# A nanobody against a Mycobacteriaceae methyltransferase

The target was a methyltransferase from Mycobacteriaceae, possibly a single domain of it.

Target sequence: MFRSRRHHILIEAGTYKGETTAFFAQHAEHVYSVELHQELFAAAEKRFAAQSNVTLIHGDSLIEIPKLVANCQGDPPLVFLDGHFSGMGTAEGIEMEPAESTLRKLTDVAPPGTTIVIDDLRLFGSGLAGFPQLDTITAAARTAFPRAVIRTGLDSIVIEVASEG

Starting nanobody, numbered sequentially: QVQLVESGGGLAKPGGSLRLSCVATGTLSGIGLVGWYRQAPGKDRELVAEIMLEVLESYADSVKGRFTISRDDAKNAVYLQMSDLKSEDTAVYYCNIVDLTFEGDDFEFDDYWGQGTRVTVSS

A model of the two together, with the target as the first chain:
């Protein structure tokens, strides 16, 4: 199967200072990036003001990523979940891993052909709050997407959501 | 310190095949992009194929359907399978890896290049 330009749209959880956003914008037709913190979002708006292929969203990735993915039914996206978006130290306390919660929300909306990349895999199993064991994240991915191709790379887990056939 | 070693170049006939290999020495933190570039005599270096974020493959129009990029994380290796070779594929081929690391409060990009491997397609 030819795999050139499998995804036109990249959706990033966590803009932060925008370095990865800028990098992705050189290699994707359009990038959507979600940032929760007002100060970081405002700085990113200034940074990308002239960049027509970048759309910034001020909001919670747990809410916004599923909405963005749901709007990509005819054009399955690449979803990039940085390990640092994982919500360590949330005020509510019991959320083990925002990436795991995001996977559960994507089960119902991700079109076949969607790719989900969860980065900074080394932090999983480290004992840090909100970073579960690698086996736990892998199991969650298999539960959410039982027919997906799931791979582990150097620092990432890659989930390729299966086509209906 | 990362160094890239390419191999697999050489002489091929039109319609033939070659497989280029690129093996990284040292420790890579978080590969953001791997790619193959080429430079023909008297021309600028051009992108041939790349993989971004381990999954997003892109190809130059001139090689689509003939070349396939791949990677093997266990071996720290990147490959270019070249099929149906043409004389215009004659060039020095360079491996490129962009290592994406999170340092302090920001991402850093470390860009590595190989020395090149020559491919000659002669009629």
């Amino acid at each position: 199967m030819f795999r050139s330009r499998r995804h036109h749209i990249l959706i990033e959880a966590g803009t932060y200072k925008g370095e990865t956003t800028a990098f992705f914008a050189q290699h994707a037709e359009h990038v959507y990036s979600v940032e929760l913190h007002q100060e970081l979002f405002a700085a990113a708006e200034k940074r990308f003001a002239a960049q027509s292929n970048v759309t910034l969203i001020h909001g919670d990735s747990l809410i916004e990523i599923p909405k963005l993915v749901a709007n990509c039914q005819g054009d399955p996206p690449l979803v990039f979940l940085d390990g640092h978006f994982s919500g360590m130290g949330t005020a509510e306390g019991i959320e083990m891993e925002p990436a795991e919660s995001t996977l559960r929300k994507l089960t119902d909306v991700a079109p076949p052909g969607t790719t989900i990349v969860i980065d900074d895999l080394r932090l999983f199993g480290s004992g840090l709050a909100g970073f579960p064991q690698l086996d736990t994240i892998t199991a969650a991915a298999r539960t959410a997407f039982p027919r997906a191709v799931i791979r582990t790379g150097l620092d990432s887990i890659v989930i390729e959501v299966a086509s209906e056939g | 310190q990362v160094q890239l070693v390419e191999s697999g170049g050489g002489l091929a006939k039109p319609g033939g095949s070659l497989r280029l290999s690129c093996v990284a020495t040292g420790t890579l933190s978080g590969i953001g992009l791997v790619g193959w570039y080429r430079q023909a005599p008297g021309k600028d270096r051009e992108l041939v194929a790349e993989i971004m974020l381990e999954v997003l493959e892109s190809y130059a129009d001139s090689v689509k359907g003939r070349f396939t990029i791949s990677r093997d994380d266990a071996k720290n290796a990147v490959y270019l399978q070249m099929s149906d070779l043409k004389s215009e594929d004659t060039a020095v081929y360079y491996c490129n890896i962009v290592d994406l690391t999170f340092e302090g409060d920001d991402f850093e990009f470390d860009d590595y290049w190989g020395q090149g491997t020559r491919v000659t397609v002669s009629s």

All structures and binding effects described here were predicted by computation, and none was measured.

## The nanobody loops and the target's N-terminal region

The first variant, E57N in CDR2, gave a predicted loss against the starting design. The binder's Glu57 had only grazed the target's Arg3, Ser4 and Arg5, yet with asparagine no reliable pose emerged. Removing a negative charge near two arginines may have cost an attraction that needed no close contact.

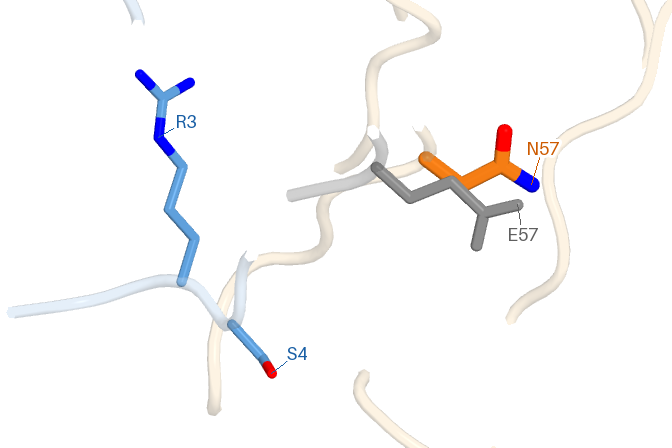
E57N near target Arg3 and Ser4, with the old side chain in gray, the new one in orange and target residues in blue. In every panel, a dashed line is a polar contact in that particular model; a bond that most other predictions lack is treated as absent in the text.

Pairing G32N in CDR1 with L53I in CDR2 was also predicted to be harmful. The binder's Gly32 had brushed target Phe23, while Leu53 had rested on the hydrophobic target residues Phe24, Leu78 and Phe80. The variant had no dependable pose. Either the bulk of asparagine or isoleucine's branch near the backbone could have spoiled the fit.

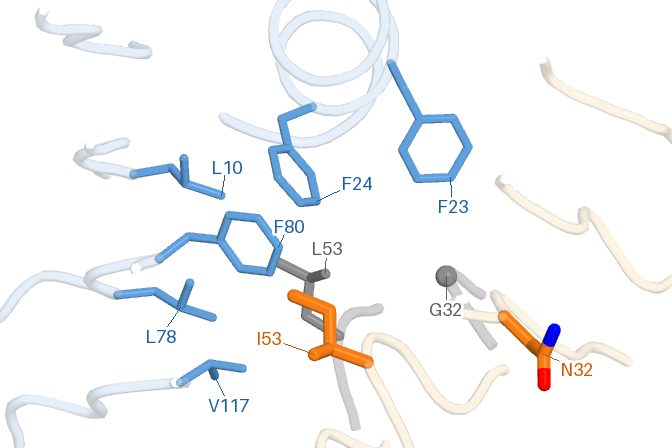
L53I and G32N with target residues including Phe23, Phe24, Leu78 and Phe80.

The CDR3 swap L100R produced a predicted gain and became the working design. Leu100 had made no lasting contact. Arginine reached the target's Asp82, Asp119 and Asp120 with salt bridges, hydrogen-bonded to Thr20 and lay against Thr20 and Phe80. A long, positive side chain suited this acidic cluster, which probably outweighed the packing lost by the binder's Asp105 and Phe107.

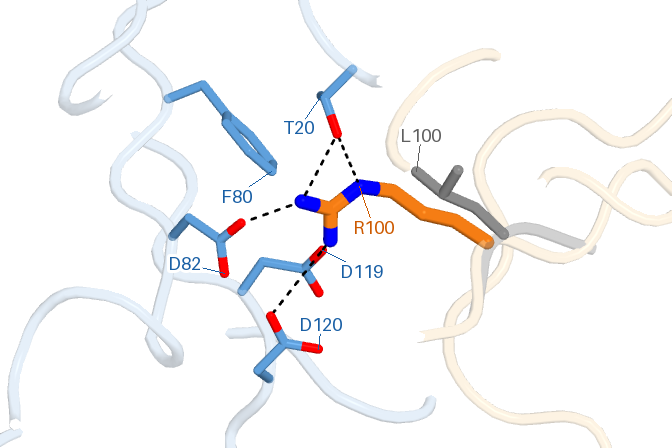
L100R with target Thr20, Phe80, Asp82, Asp119 and Asp120.

L56P in CDR2 was predicted to be neutral and was not kept. Leu56 had contacted target His7 and Leu78. In a shifted pose, proline lay against target Arg6 and Glu160 and made a backbone hydrogen bond to Arg6. The binder's Val55 took up contact with Leu78 as Leu53 let go, so gains and losses apparently balanced.

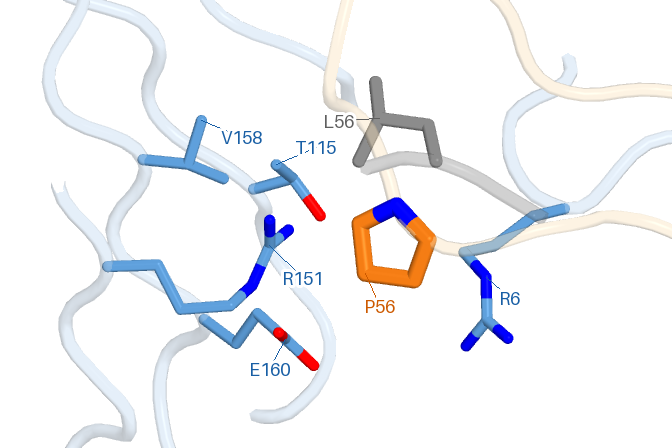
L56P with target Arg6, Thr115 and Glu160, the old binder laid onto the new pose.

Computed binding stayed about level with S58N, and the working design remained unchanged. Serine and asparagine both merely skimmed the target's N-terminal residues around Arg3 and Ser4. Despite some reshuffling of CDR3 contacts, exchanging small polar side chains at this edge seemed to matter little.

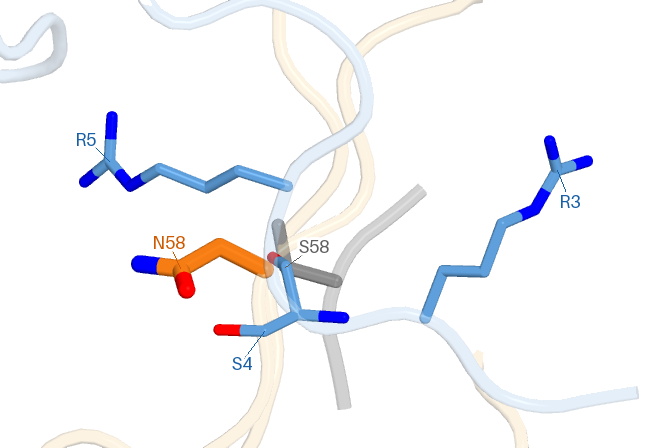
S58N near target Arg3, Ser4 and Arg5.

## CDR3 and CDR1 along the target's Glu19 helix

R100Y with F109A brought a large predicted loss. No credible pose remained. Tyrosine could not supply Arg100's charge to the target's aspartates, and alanine lacked the ring that Phe109 had laid across target Glu19, Thr20 and Phe23. Either change might have been enough.

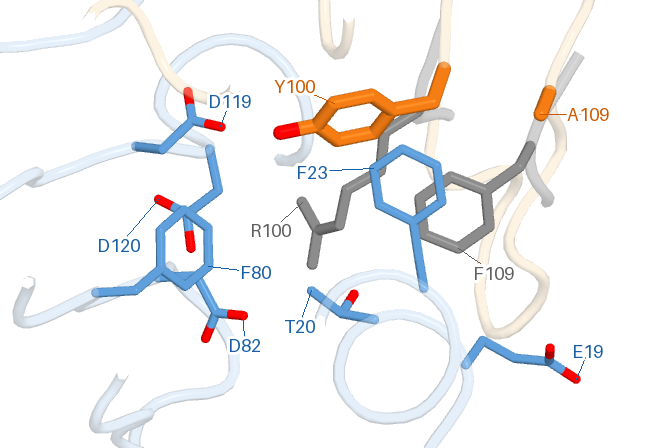
R100Y and F109A with target Glu19, Thr20, Phe23, Asp82, Asp119 and Asp120.

F109E alone was predicted to be strongly deleterious, again leaving the pose uncertain. It replaced the binder's aromatic cover over the target helix with a carboxylate that would sit near target Glu19 and Phe23. Lost packing and charge repulsion were both plausible causes.

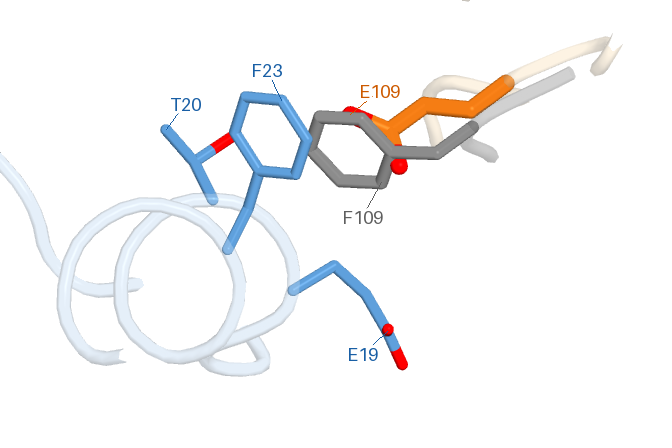
F109E with target Glu19, Thr20 and Phe23.

Computed binding fell sharply with L33F and D105E, and the complex could not be modelled with confidence. The binder's Leu33 had leaned on target Phe23 and His27. Asp105 had formed a salt bridge with target Lys17 and a backbone hydrogen bond to Tyr16. Both swaps preserved the general chemistry but added size, and their effects could not be separated.

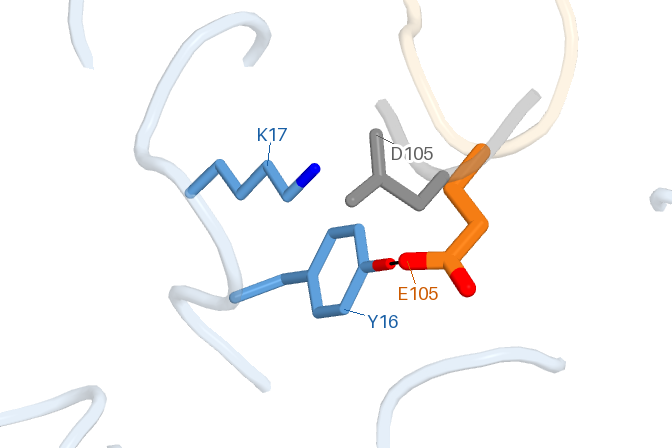
D105E with target Tyr16 and Lys17.

The variant carrying S29L and R100L was computed to be highly unfavorable and had no reliable pose. Ser29 in CDR1 had made a backbone hydrogen bond to target Arg122. Returning to Leu100 removed the charge that paired with the acidic cluster. Because the starting design had held a pose with Leu100, the bulkier residue at 29 may have contributed too.

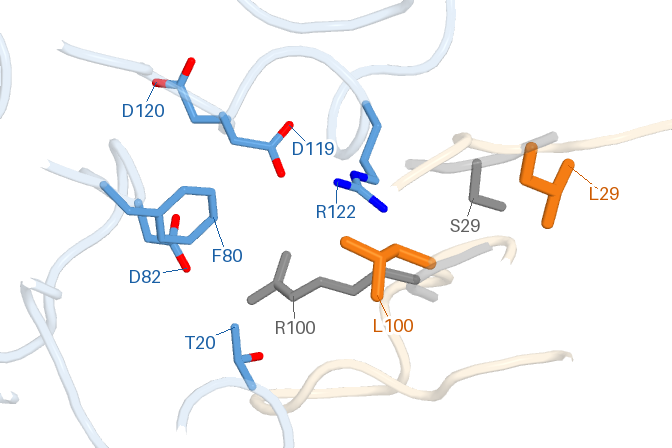
R100L and S29L with target Asp82, Asp119, Asp120 and Arg122.

## The target's strands and its Lys17 loop

V55L together with F102W was predicted to be beneficial, and both swaps entered the working design. The binder's Val55 had contacted target Thr115 and Val158. As the pose shifted, the longer Leu55 settled against Arg151, Thr152 and Val158, with a backbone hydrogen bond to Arg151. Its neighbor Leu56 left target His7 and gained Val117 and Val158, while Leu53 lost Phe24 and Leu78.

In CDR3, Phe102 had packed against target His84, whereas tryptophan only brushed Leu123. The contacts thus pointed to better seating of CDR2, although the two swaps were not tested apart.

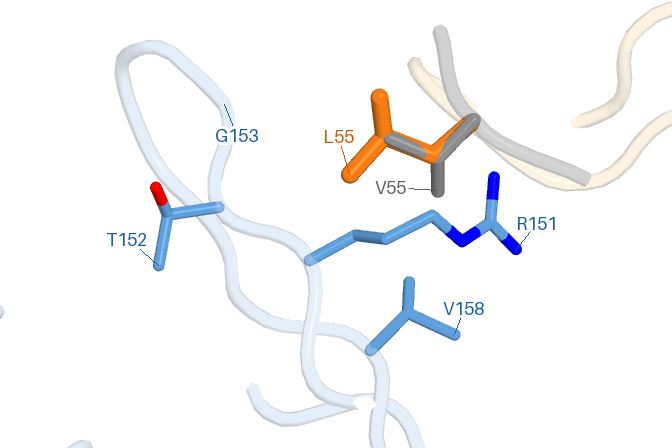
V55L with target Arg151, Thr152, Gly153 and Val158, the old binder laid onto the new pose.

With G104E, computed binding went down. The binder's Gly104 had no stable partner, and glutamate scarcely reached target Lys17, while the adjacent Asp105 stopped packing against that lysine. The contacts explained little, though the loop may have needed glycine's flexibility.

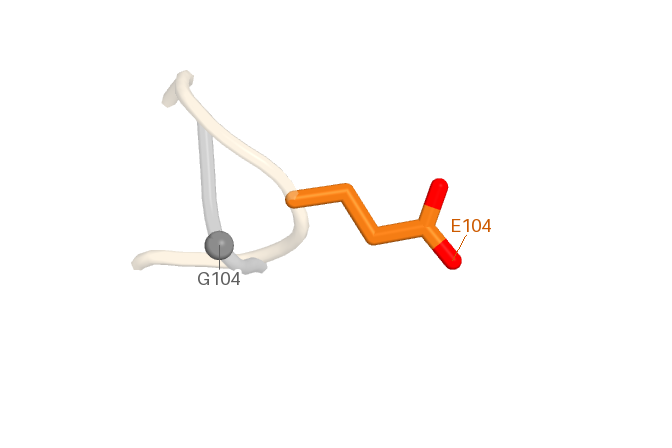
G104E, with no target residue close enough to be drawn.

D105H combined with F109L led to a large predicted loss, with no trustworthy pose. Histidine removed the binder's negative charge opposite target Lys17. Leucine kept position 109 hydrophobic but offered no flat ring to target Glu19, Thr20 and Phe23. Neither swap could be singled out.

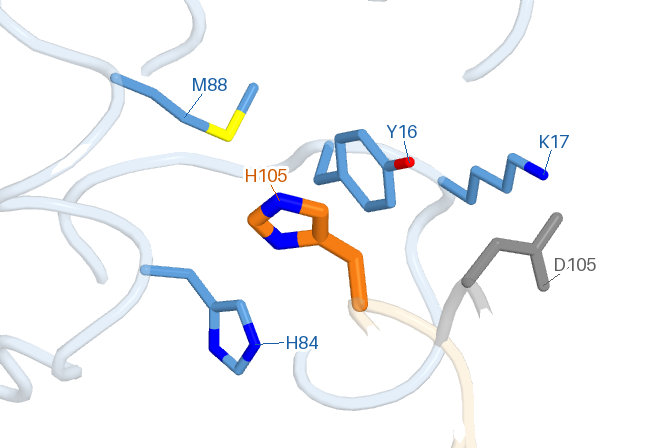
D105H with target Tyr16, Lys17, His84 and Met88.

The pair L55F and D105R was computed to be unfavorable. Phe55 kept leucine's packing partners and added target Gly153, but the backbone hydrogen bond to Arg151 disappeared, and the binder's Leu56 lost Val117 and Val158. Arg105 retained the backbone bond to target Tyr16 while replacing the Lys17 salt bridge with two nearby positive charges. Both crowding and repulsion may have played a part.

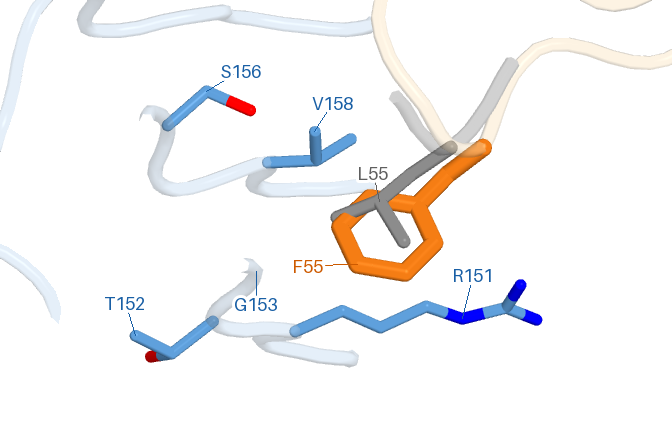
L55F with target Arg151, Thr152, Gly153, Ser156 and Val158.

Introducing L55V with S58G was predicted to be harmful. The pose shifted, and Val55 traded the target's Arg151 strand for Leu78, Thr115 and a backbone hydrogen bond to Arg6. Gly58 lost serine's hydrogen bond to target Ser4. The binder's Glu54 gained a salt bridge to Arg151, but Leu56 again left Val117 and Val158. This supported leucine as the better size at 55, without isolating its effect.

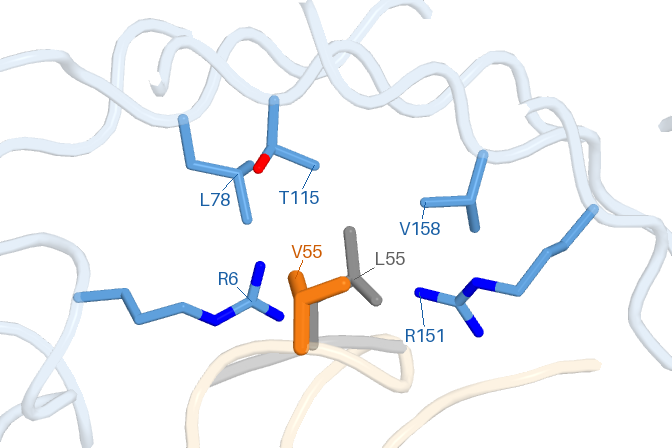
L55V with target Arg6, Leu78, Thr115, Arg151 and Val158, the old binder laid onto the new pose.

L56P, now made in the design containing Leu55, was predicted to be strongly deleterious. Leu56 had covered target Leu78, Val117 and Val158, whereas proline only grazed Arg6 and Arg151. The binder's Leu55 also lost its hold on Arg151, and Asp105 its backbone bond to target Tyr16. The same swap had been neutral earlier, probably because Leu56 then had less hydrophobic packing to lose and the shifted pose supplied replacements.

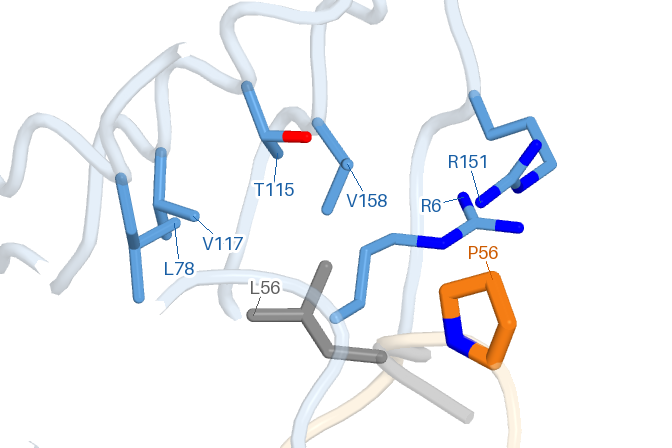
L56P with target Arg6, Leu78, Val117, Arg151 and Val158.

Computed binding dropped steeply for L56Y with D106L, and no convincing pose was found. Tyrosine may have been too large for Leu56's site on the target strands. The binder's Asp106 had lain against target Tyr16 and Glu19 and hydrogen-bonded to the Glu19 backbone, which a leucine side chain could not do.

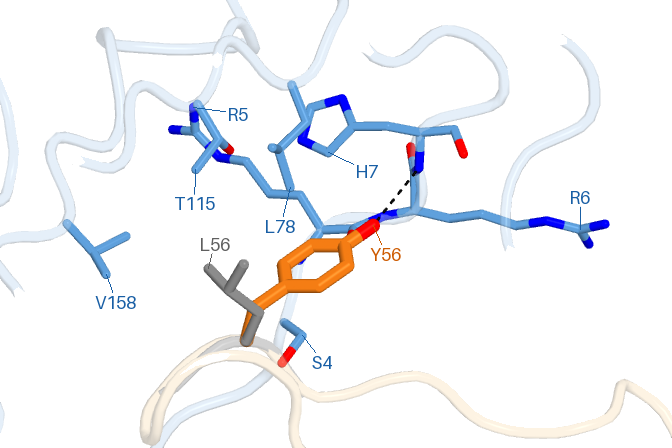
L56Y with target residues including Arg6, His7, Leu78, Thr115 and Val158.

## The rim around the target's His27

E50H with D106H gave a predicted loss. The binder's Glu50 had only skimmed target Ser4 and His27, and histidine likewise made little contact. His106 lay against target Tyr16 and Lys17 but lacked aspartate's hydrogen bond to the Glu19 backbone, and Asp105 lost its packing on Lys17. Aspartate probably suited the start of this helix better, though the variant removed two negative charges at once.

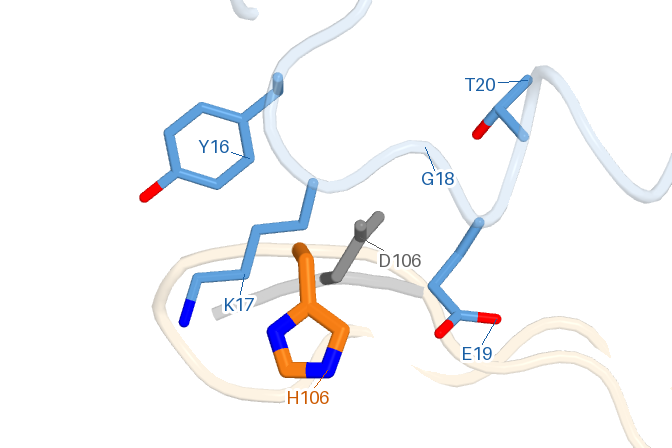
D106H with target Tyr16, Lys17, Gly18, Glu19 and Thr20.

L33Y with E50D yielded a predicted gain, and both swaps were carried forward. Tyr33 kept leucine's partners, target Phe23 and His27, now meeting them with an aromatic ring. Asp50 formed a salt bridge with target Arg5 that the longer glutamate had not made. The binder's Leu53 regained target Phe24, while Val98 lost Phe23. Either swap could have helped, and the fit of tyrosine suggested that ring size alone did not explain the earlier L33F and D105E loss.

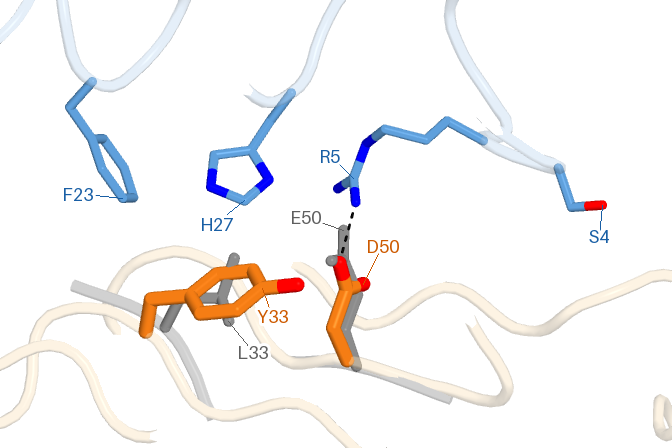
L33Y and E50D with target Ser4, Arg5, Phe23 and His27.

## What the target wants from a binder

That variant was the best overall, carrying L33Y, E50D, V55L, L100R and F102W. Its computed binding was far better than that of the starting design, with moderate confidence in the modelled interface.

Final nanobody: QVQLVESGGGLAKPGGSLRLSCVATGTLSGIGYVGWYRQAPGKDRELVADIMLELLESYADSVKGRFTISRDDAKNAVYLQMSDLKSEDTAVYYCNIVDRTWEGDDFEFDDYWGQGTRVTVSS

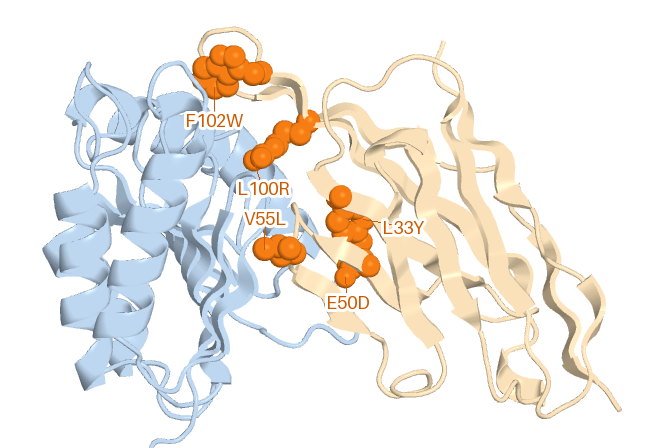
The final complex, with the target in pale blue, the binder in pale orange and side chains that differ from the start as orange spheres.

The predictions favored hydrophobic cover over two adjoining surfaces. On the target helix bearing Phe23, Phe24 and His27, this came from the binder's Tyr33, Met52, Leu53 and Phe109. On the strands, Leu55 met target Arg151, Thr152 and Val158, and Leu56 covered Leu78, Val117 and Val158.

They also favored matched polar partners. The clearest was the binder's Arg100, a long cation reaching target Asp119 and Asp120. Short acidic side chains served at binder positions 50, opposite Arg5, and 105 and 106, beside the Tyr16 to Glu19 stretch. The binder's Glu54, never varied, hydrogen-bonded to target Leu154, Asp155 and Ser156.

Single swaps argued against glutamate at binder positions 104 and 109, asparagine at 57, and proline at 56 once leucine was seated there on the strands. Paired swaps, less conclusively, argued against removing the charge at 100, shrinking Phe109, replacing Asp105 or Asp106, and putting aromatic bulk at 55 or 56.